Target, a PqqD family protein from Tistrella: MTQPAPASSVLSPETLVRIRPGILTAEMDGETVLLDAESGAYSALGSTGSRIAALIAEPVSLGDLCRQLTGIYAVDSETCLADVTPFLEGLIGDGLVDVAG

Starting antibody Fv: VH: EVQLQESGPSLVKPSQTLSLTCSVTGDAVLLFGLSWIRKFPGNKLEYMGYISLLGLTLYHPSLKSRISITRDTSKNQYYLQLNSVTTEDTATYYCASHRKGVWGAGTTVTVSS VL: DIVLTQSPATLSVTPGDSVSLSCRASQSVGSYLHWYQQKSHESPRLLIKYASQSASGIPSRFSGSGSGTDFTLSINSVETEDFGMYFCQQAQGWPYTFGGGTKLEIK

The two are predicted to dock like this:
Amino acid sequence: MTQPAPASSVLSPETLVRIRPGILTAEMDGETVLLDAESGAYSALGSTGSRIAALIAEPVSLGDLCRQLTGIYAVDSETCLADVTPFLEGLIGDGLVDVAG
Amino acid sequence: EVQLQESGPSLVKPSQTLSLTCSVTGDAVLLFGLSWIRKFPGNKLEYMGYISLLGLTLYHPSLKSRISITRDTSKNQYYLQLNSVTTEDTATYYCASHRKGVWGAGTTVTVSS
Amino acid sequence: DIVLTQSPATLSVTPGDSVSLSCRASQSVGSYLHWYQQKSHESPRLLIKYASQSASGIPSRFSGSGSGTDFTLSINSVETEDFGMYFCQQAQGWPYTFGGGTKLEIK
Repeated sequence: MTQPAPASSVLSPETLVRIRPGILTAEMDGETVLLDAESGAYSALGSTGSRIAALIAEPVSLGDLCRQLTGIYAVDSETCLADVTPFLEGLIGDGLVDVAG
Repeated sequence: EVQLQESGPSLVKPSQTLSLTCSVTGDAVLLFGLSWIRKFPGNKLEYMGYISLLGLTLYHPSLKSRISITRDTSKNQYYLQLNSVTTEDTATYYCASHRKGVWGAGTTVTVSS
Repeated sequence: DIVLTQSPATLSVTPGDSVSLSCRASQSVGSYLHWYQQKSHESPRLLIKYASQSASGIPSRFSGSGSGTDFTLSINSVETEDFGMYFCQQAQGWPYTFGGGTKLEIK
């Protein structure tokens, strides 16, 4: 089973991402929940996802996001980028995260 | 030489939660991404979702409201929960790791009254 | 979702024949298409990754070609051990999807 290629057509290390304005963020039962109240789209995030959601509350590049995450987790930047890209693409597809700029 | 093995109930009643465990054995103790895939009667395969090396999850949209993939790194185990099952969830369930190039042997789950 | 349509559904051949299995995507998947083999009572095995790259340990009689929407798995001189199911899977876009499979069976 293969993971998506890290160099997808829309996301690169320079790409800025952020939680889309208007998305509700709440703690529920120890999870972070992102919710678009208009569409009903939501995502329940565990500890790493919650950390990413906090870091992208304002626009941040994938490169800078991974630089911050590699200070916390024992992975290099290239591995981190490959790891977070499918997650962010999923949130973008749900309308919870924007490509900013 | 990493081995994956699924375990859990072979029979679950409709409306219950299906809970499966993927146990990792062998010489590798590093975290890796793990996928859950199921094969329906009739040989249809569905990629249910995965949990990444960093613990980020991605779920099939049709399952998103009732699926949870988690792990316990201290036990070298990954978990699948599927809530509110129906007979359409009858399938053989596999865990798989692309990075390690291995699939589990699969476990067949029947959802029936 | 990206739909993968495999044809034929069943292919009956004699050992020694050469065959081609088709996978067509509902929209371009570039080269992000993989082929799996699954024999009776076994787990799937990766044969071809990224449309044309042989996976480790796979016999040279298996080859893949295509890009975009039309893909082919070729088996040159089928052996008795090759009978079973063959699936394509795209990894271009989430959710990742599988084709319906082609059953390769002995004539």

The site combines a helical patch around target T48, I52, D83, P86 and F87 with the target's N-terminal tail, M1 to S9. Initially, CDR-H2 covers the helices, while the light chain and CDR-H3 meet the tail. Binder residues are labelled HC (heavy chain) or LC (light chain), and unlabelled residues belong to the target. Numbering is sequential along each chain. All structures and outcomes here are model predictions, untested by experiment.

We begin with HC T57->S and LC Y96->D. The threonine grazes F87, and the tyrosine packs against P4. The predicted call is reduced binding. The variant finds no reliable pose; a charged carboxylate may be a poor replacement for a ring lying against proline. The starting design stays.

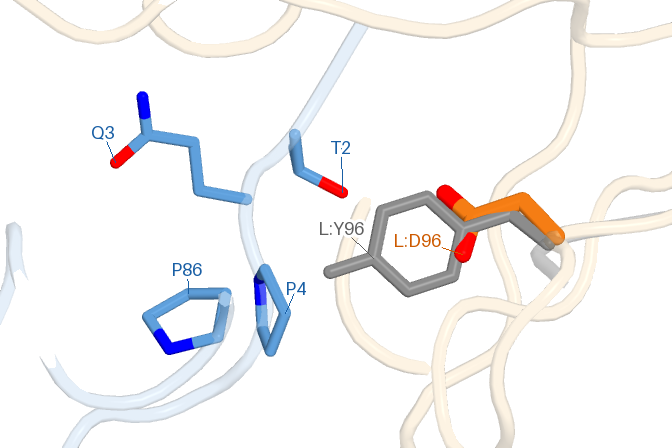
LC Y96->D overlaid on the earlier pose near target P4 and P86, with the old side chain gray, the new one orange and target residues blue. Each close-up shows one of several predicted models, with close polar atoms joined by dashes; the text goes by what most predictions agree on, which may be fewer bonds.

Next come HC L31->S in CDR-H1, where the leucine has no lasting contact, and LC Y50->Q in CDR-L2, where the tyrosine brushes Q3. According to the prediction, the pair makes the binder better at holding the target. Neither new residue makes a steady contact, so the contacts do not explain the gain. Both mutations are carried forward.

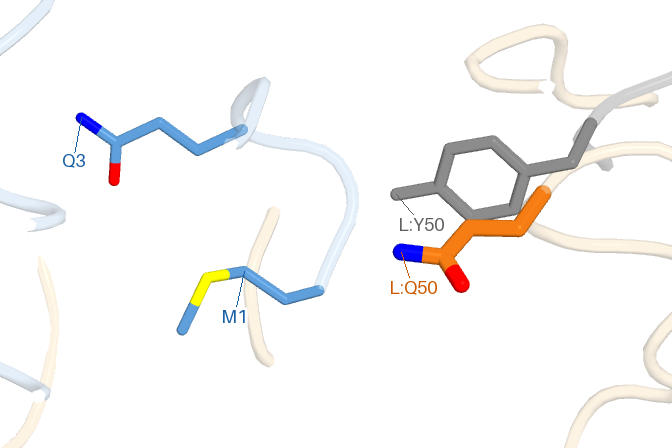
LC Y50->Q beside target M1 and Q3.

HC Y50->S and HC L56->A shrink two CDR-H2 residues. The tyrosine skims D83 and P86, while the leucine nestles among T48, I52, V84 and F87. Here the computed call is that binding is sharply down, with no dependable pose. Alanine probably cannot fill that hydrophobic patch, though the lost tyrosine may also matter.

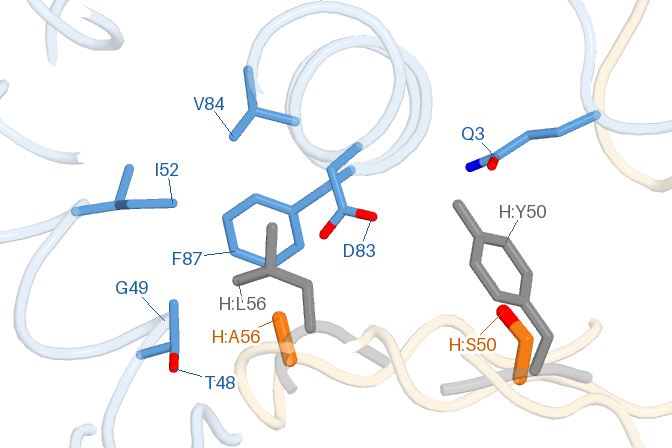
HC L56->A and HC Y50->S overlaid on the earlier pose near target T48, I52, V84 and F87.

LC Q92->R changes a CDR-L3 glutamine that lightly touches A7 and S8. As modelled, this is a gain for binding. The arginine only brushes P6, S8 and S9, but HC S52 now packs against D83 and HC L54 against C80. The longer side chain may help the whole Fv settle. It joins the best design so far.

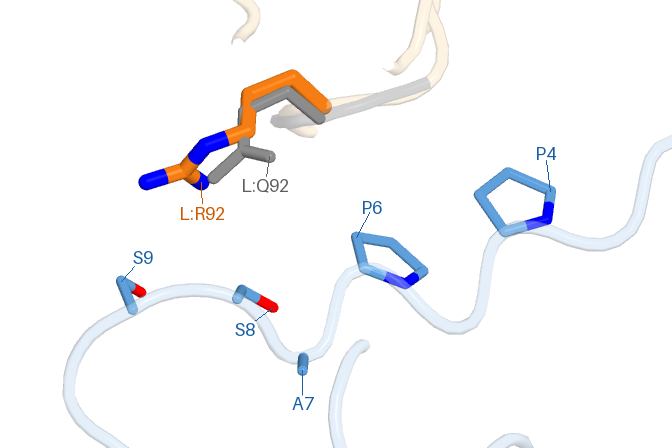
LC Q92->R along target P6, A7, S8 and S9.

Now take LC Y32->I and LC A91->L. The tyrosine rests on P4 and A5, and the alanine on P4. Relative to the best design so far, the predicted interaction is weaker. Neither replacement holds the tail, the pose moves, and HC L53 and HC L54 lose V75 and C80, respectively. Shape seems to matter more here than hydrophobicity alone.

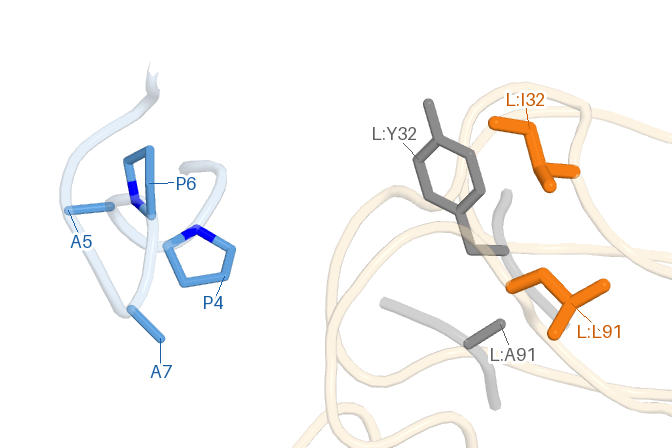
LC Y32->I and LC A91->L near target P4, A5 and P6.

Another variant pairs LC Y32->L, at the tyrosine covering P4 and A5, with LC Y96->W, at a tyrosine now grazing P6 and P86. It is expected to bind worse, probably. The tryptophan packs against P86, but the leucine merely brushes S8, and the packing gained with LC R92 disappears. A flat ring at LC 32 may support the tail better.

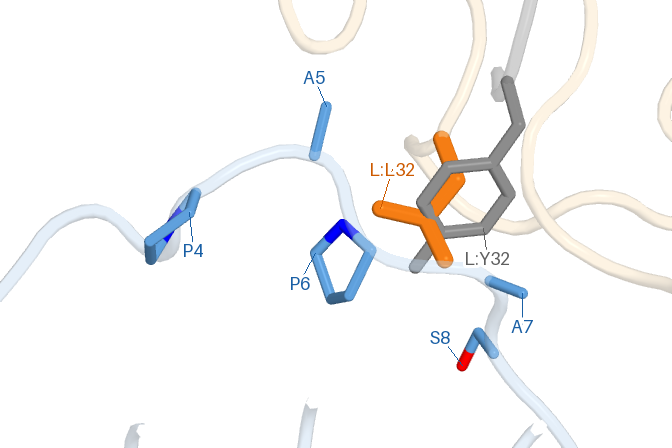
LC Y32->L beside target P4, A5 and S8.

HC G101->R replaces a CDR-H3 glycine with no stable target contact. The model's call is that it reduces binding. Arginine finds no partner either, and the pose shifts. The loop may need glycine's small size or backbone freedom.

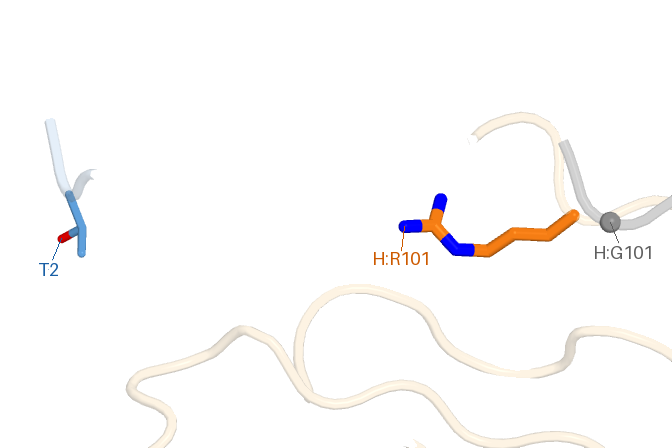
HC G101->R near target T2.

Consider HC G55->Y and HC K100->V. The glycine has no regular contact, and the lysine just reaches M1. The prediction has this variant worse at holding the target. The tyrosine grazes T48 and the valine T2. HC R99 gains a salt bridge to D83, but that aspartate loses its hydrogen bonds to HC S52 and the backbone of HC L53 and HC L54. The bulky tyrosine may distort the CDR-H2 turn.

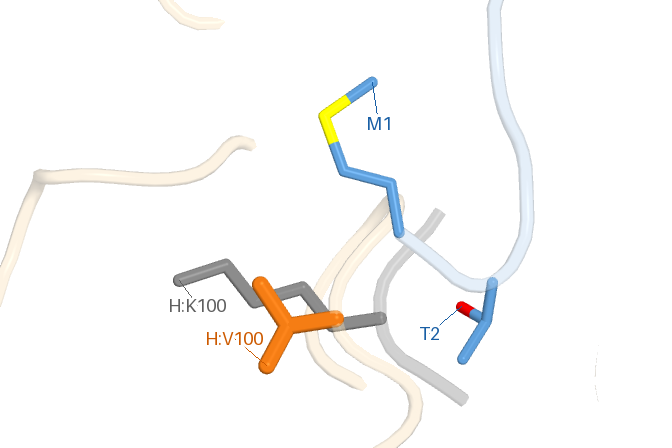
HC K100->V beside target M1 and T2.

HC L56->I alters the leucine among T48, I52, V84 and F87, while LC H34->V replaces a histidine lying against P4. Predicted binding is far down, and no trustworthy pose emerges. Isoleucine branches closer to the backbone than leucine and may fit poorly, but either mutation could be responsible.

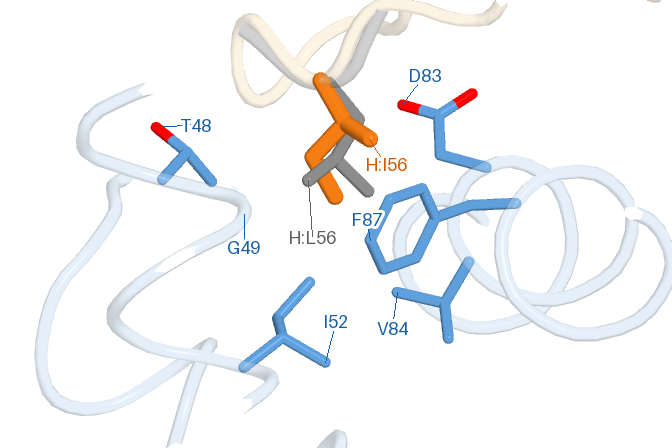
HC L56->I facing target T48, I52, V84 and F87.

HC K100->W changes only the lysine at the edge of M1. In the model, this is a loss for binding. The indole does no more than brush T2, so it probably trades a well-solvated charge for exposed hydrophobic surface.

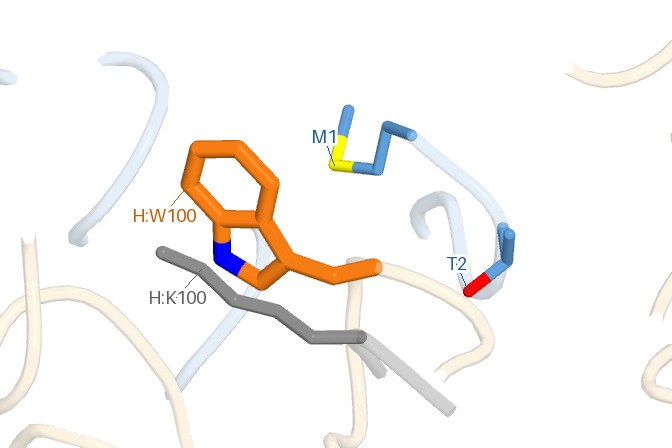
HC K100->W beside target M1 and T2.

Next are HC S52->A and LC H34->Q. The serine packs against D83 and hydrogen-bonds to it, and the histidine sits on P4. Against the best design so far, the computed interaction is stronger. Alanine keeps the D83 packing, glutamine meets Q3, and HC R99 forms a backbone-to-backbone hydrogen bond with Q3. HC L53 adds T79 and HC L56 adds D83, although HC K64 loses its bond to the Y42 backbone. Closer packing apparently outweighs the lost hydrogen bonds. Both mutations are kept, and their separate contributions are unknown.

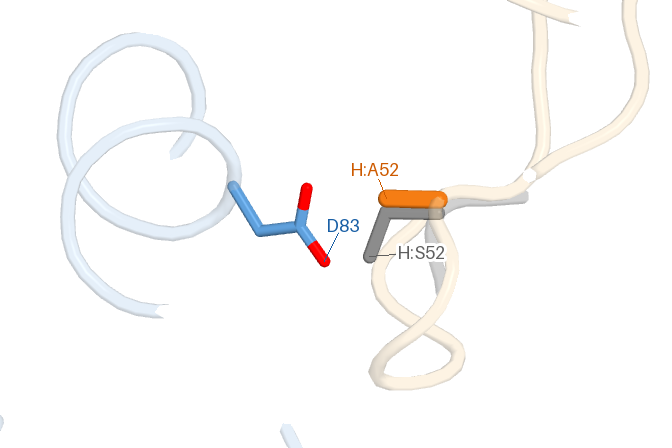
HC S52->A against target D83.

Now consider HC L53->I and LC Y32->N. The leucine covers V75 and T79, and its backbone bonds to D83. The tyrosine packs on A5 and P6 and hydrogen-bonds to the A5 backbone. The variant is predicted to bind much worse. Isoleucine loses V75, asparagine only skims S8, and the pose shifts, releasing Q3 while restoring the Y42 bond. Both ends of the interface seem to loosen.

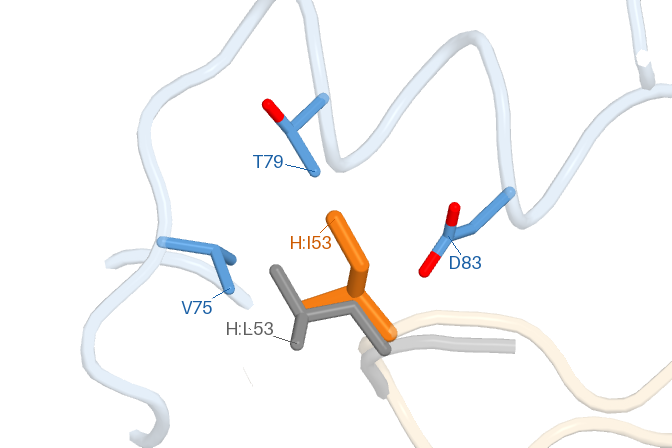
HC L53->I near target V75, T79 and D83.

HC L53->V changes that same leucine over V75 and T79, this time alone. The predicted call is greatly reduced binding. Valine keeps T79 and the D83 bond but misses V75; the pose moves, and contacts with Q3 and P4 are lost. Since isoleucine also misses V75, leucine's branching farther from the backbone probably supplies the necessary reach.

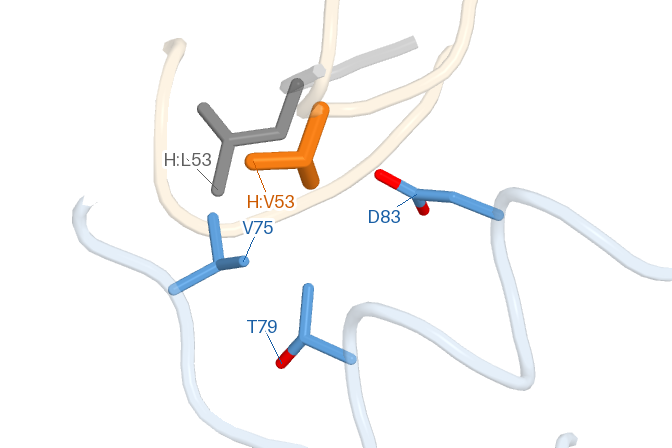
HC L53->V near target V75, T79 and D83.

HC A52->S restores serine where alanine packs against D83, and LC G93->I replaces a CDR-L3 glycine with no steady contact. By the prediction, the binder becomes worse at holding the target. The hydrogen bond to D83 returns and isoleucine grazes A7, but HC L53 loses T79, HC L56 loses D83, and HC R99 loses its Q3 bond. This hints that alanine allows closer packing, though LC I93 confounds the comparison.

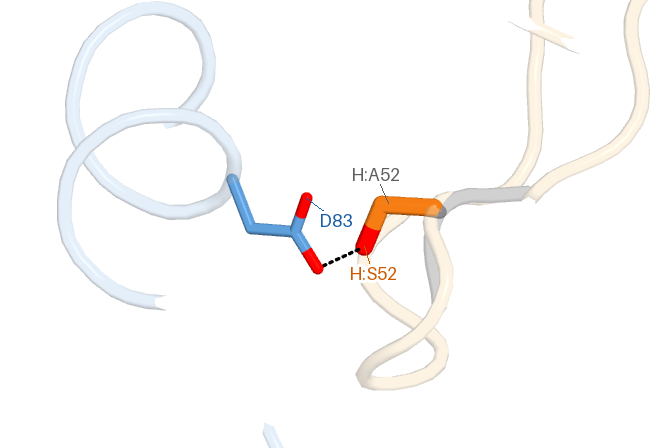
HC A52->S against target D83.

HC A52->L and HC L56->I change two residues touching D83, the second also contacting T48, I52, V84 and F87. The modelled call is that binding is steeply down, without a credible pose. Leucine may crowd D83, and isoleucine may again misfit the hydrophobic patch.

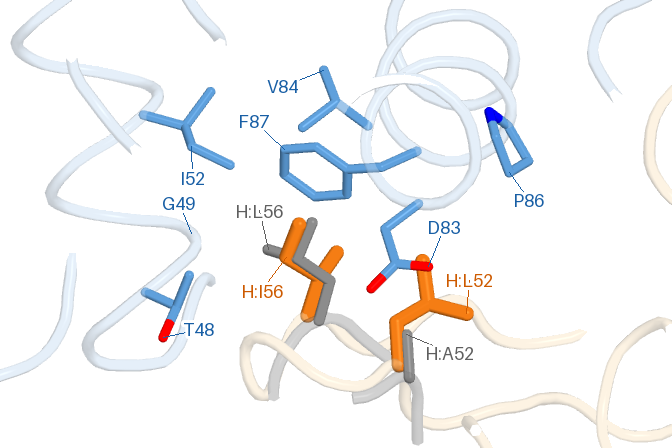
HC L56->I and HC A52->L near target I52, D83, V84 and F87.

HC G33->R replaces a CDR-H1 glycine with no persistent contact, and HC L58->G removes a side chain covering P86 and F87. The model reads this as a large loss for binding, and the pose is unresolved. Arginine may lack room, while glycine would leave a nonpolar surface uncovered.

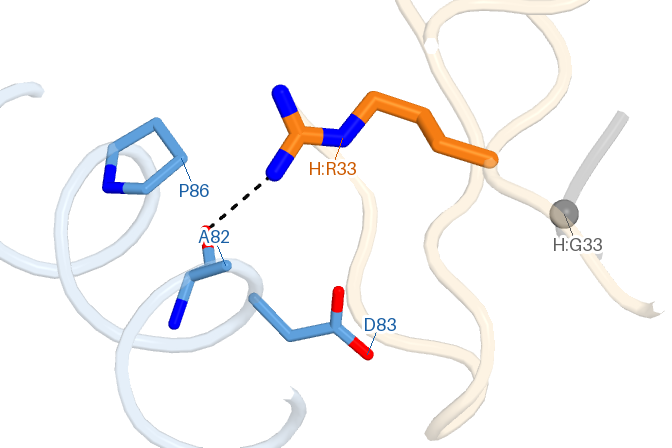
HC G33->R near target A82, D83 and P86.

HC L53->V, at the leucine spanning V75 and T79, is combined with LC G93->I, at the glycine lacking steady contact. Compared with the best design so far, the predicted interaction is far weaker. Valine again misses V75, and the shifted pose releases Q3 while regaining the Y42 bond. Isoleucine's slight contact with A7 evidently cannot offset a mutation that is costly by itself.

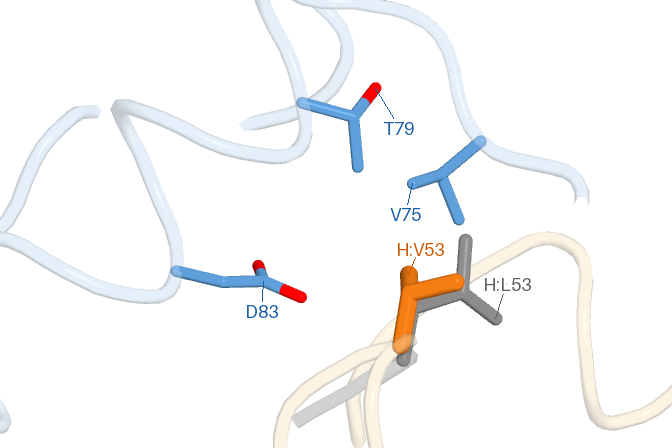
HC L53->V beside target V75, T79 and D83.

The overall best design carries HC L31->S, HC S52->A, LC H34->Q, LC Y50->Q and LC Q92->R. It is predicted to bind far better than the start, with moderate confidence in its modelled interface.

Final sequence: VH: EVQLQESGPSLVKPSQTLSLTCSVTGDAVLSFGLSWIRKFPGNKLEYMGYIALLGLTLYHPSLKSRISITRDTSKNQYYLQLNSVTTEDTATYYCASHRKGVWGAGTTVTVSS VL: DIVLTQSPATLSVTPGDSVSLSCRASQSVGSYLQWYQQKSHESPRLLIKQASQSASGIPSRFSGSGSGTDFTLSINSVETEDFGMYFCQQARGWPYTFGGGTKLEIK

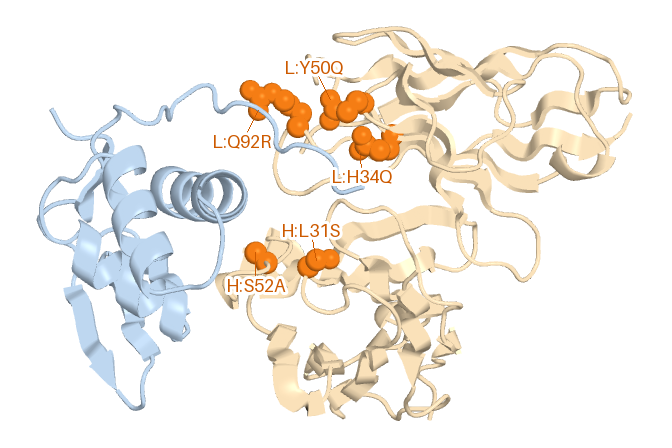
The final complex, with the target pale blue, the binder pale orange and the changed side chains as orange spheres.

On the helical patch, the predictions favor a leucine-rich CDR-H2. HC L53 reaches V75 and T79, and HC L54 covers Y73, V75 and C80. HC L56 lies among T48, I52, V84 and F87, and HC L58 covers P86 and F87. D83 takes backbone hydrogen bonds from HC L53 and HC L54, with a small alanine beside it at HC 52. Nearby, HC K64 forms a salt bridge with D94.

On the tail, they favor an aromatic ring and polar side chains. LC Y32 packs on A5 and P6 and bonds to the A5 backbone, while LC R92 packs on P6 and bonds to the A7 backbone. LC Q34, LC K49 and the HC R99 backbone hold Q3, and LC Q50 meets P4.

The clearest things to avoid, each modelled alone, are valine at HC 53, tryptophan at HC 100 and arginine at HC 101. Paired mutations also argue, less directly, against replacing HC L56, HC L58 or LC Y32, or putting bulky residues in place of the loop glycines.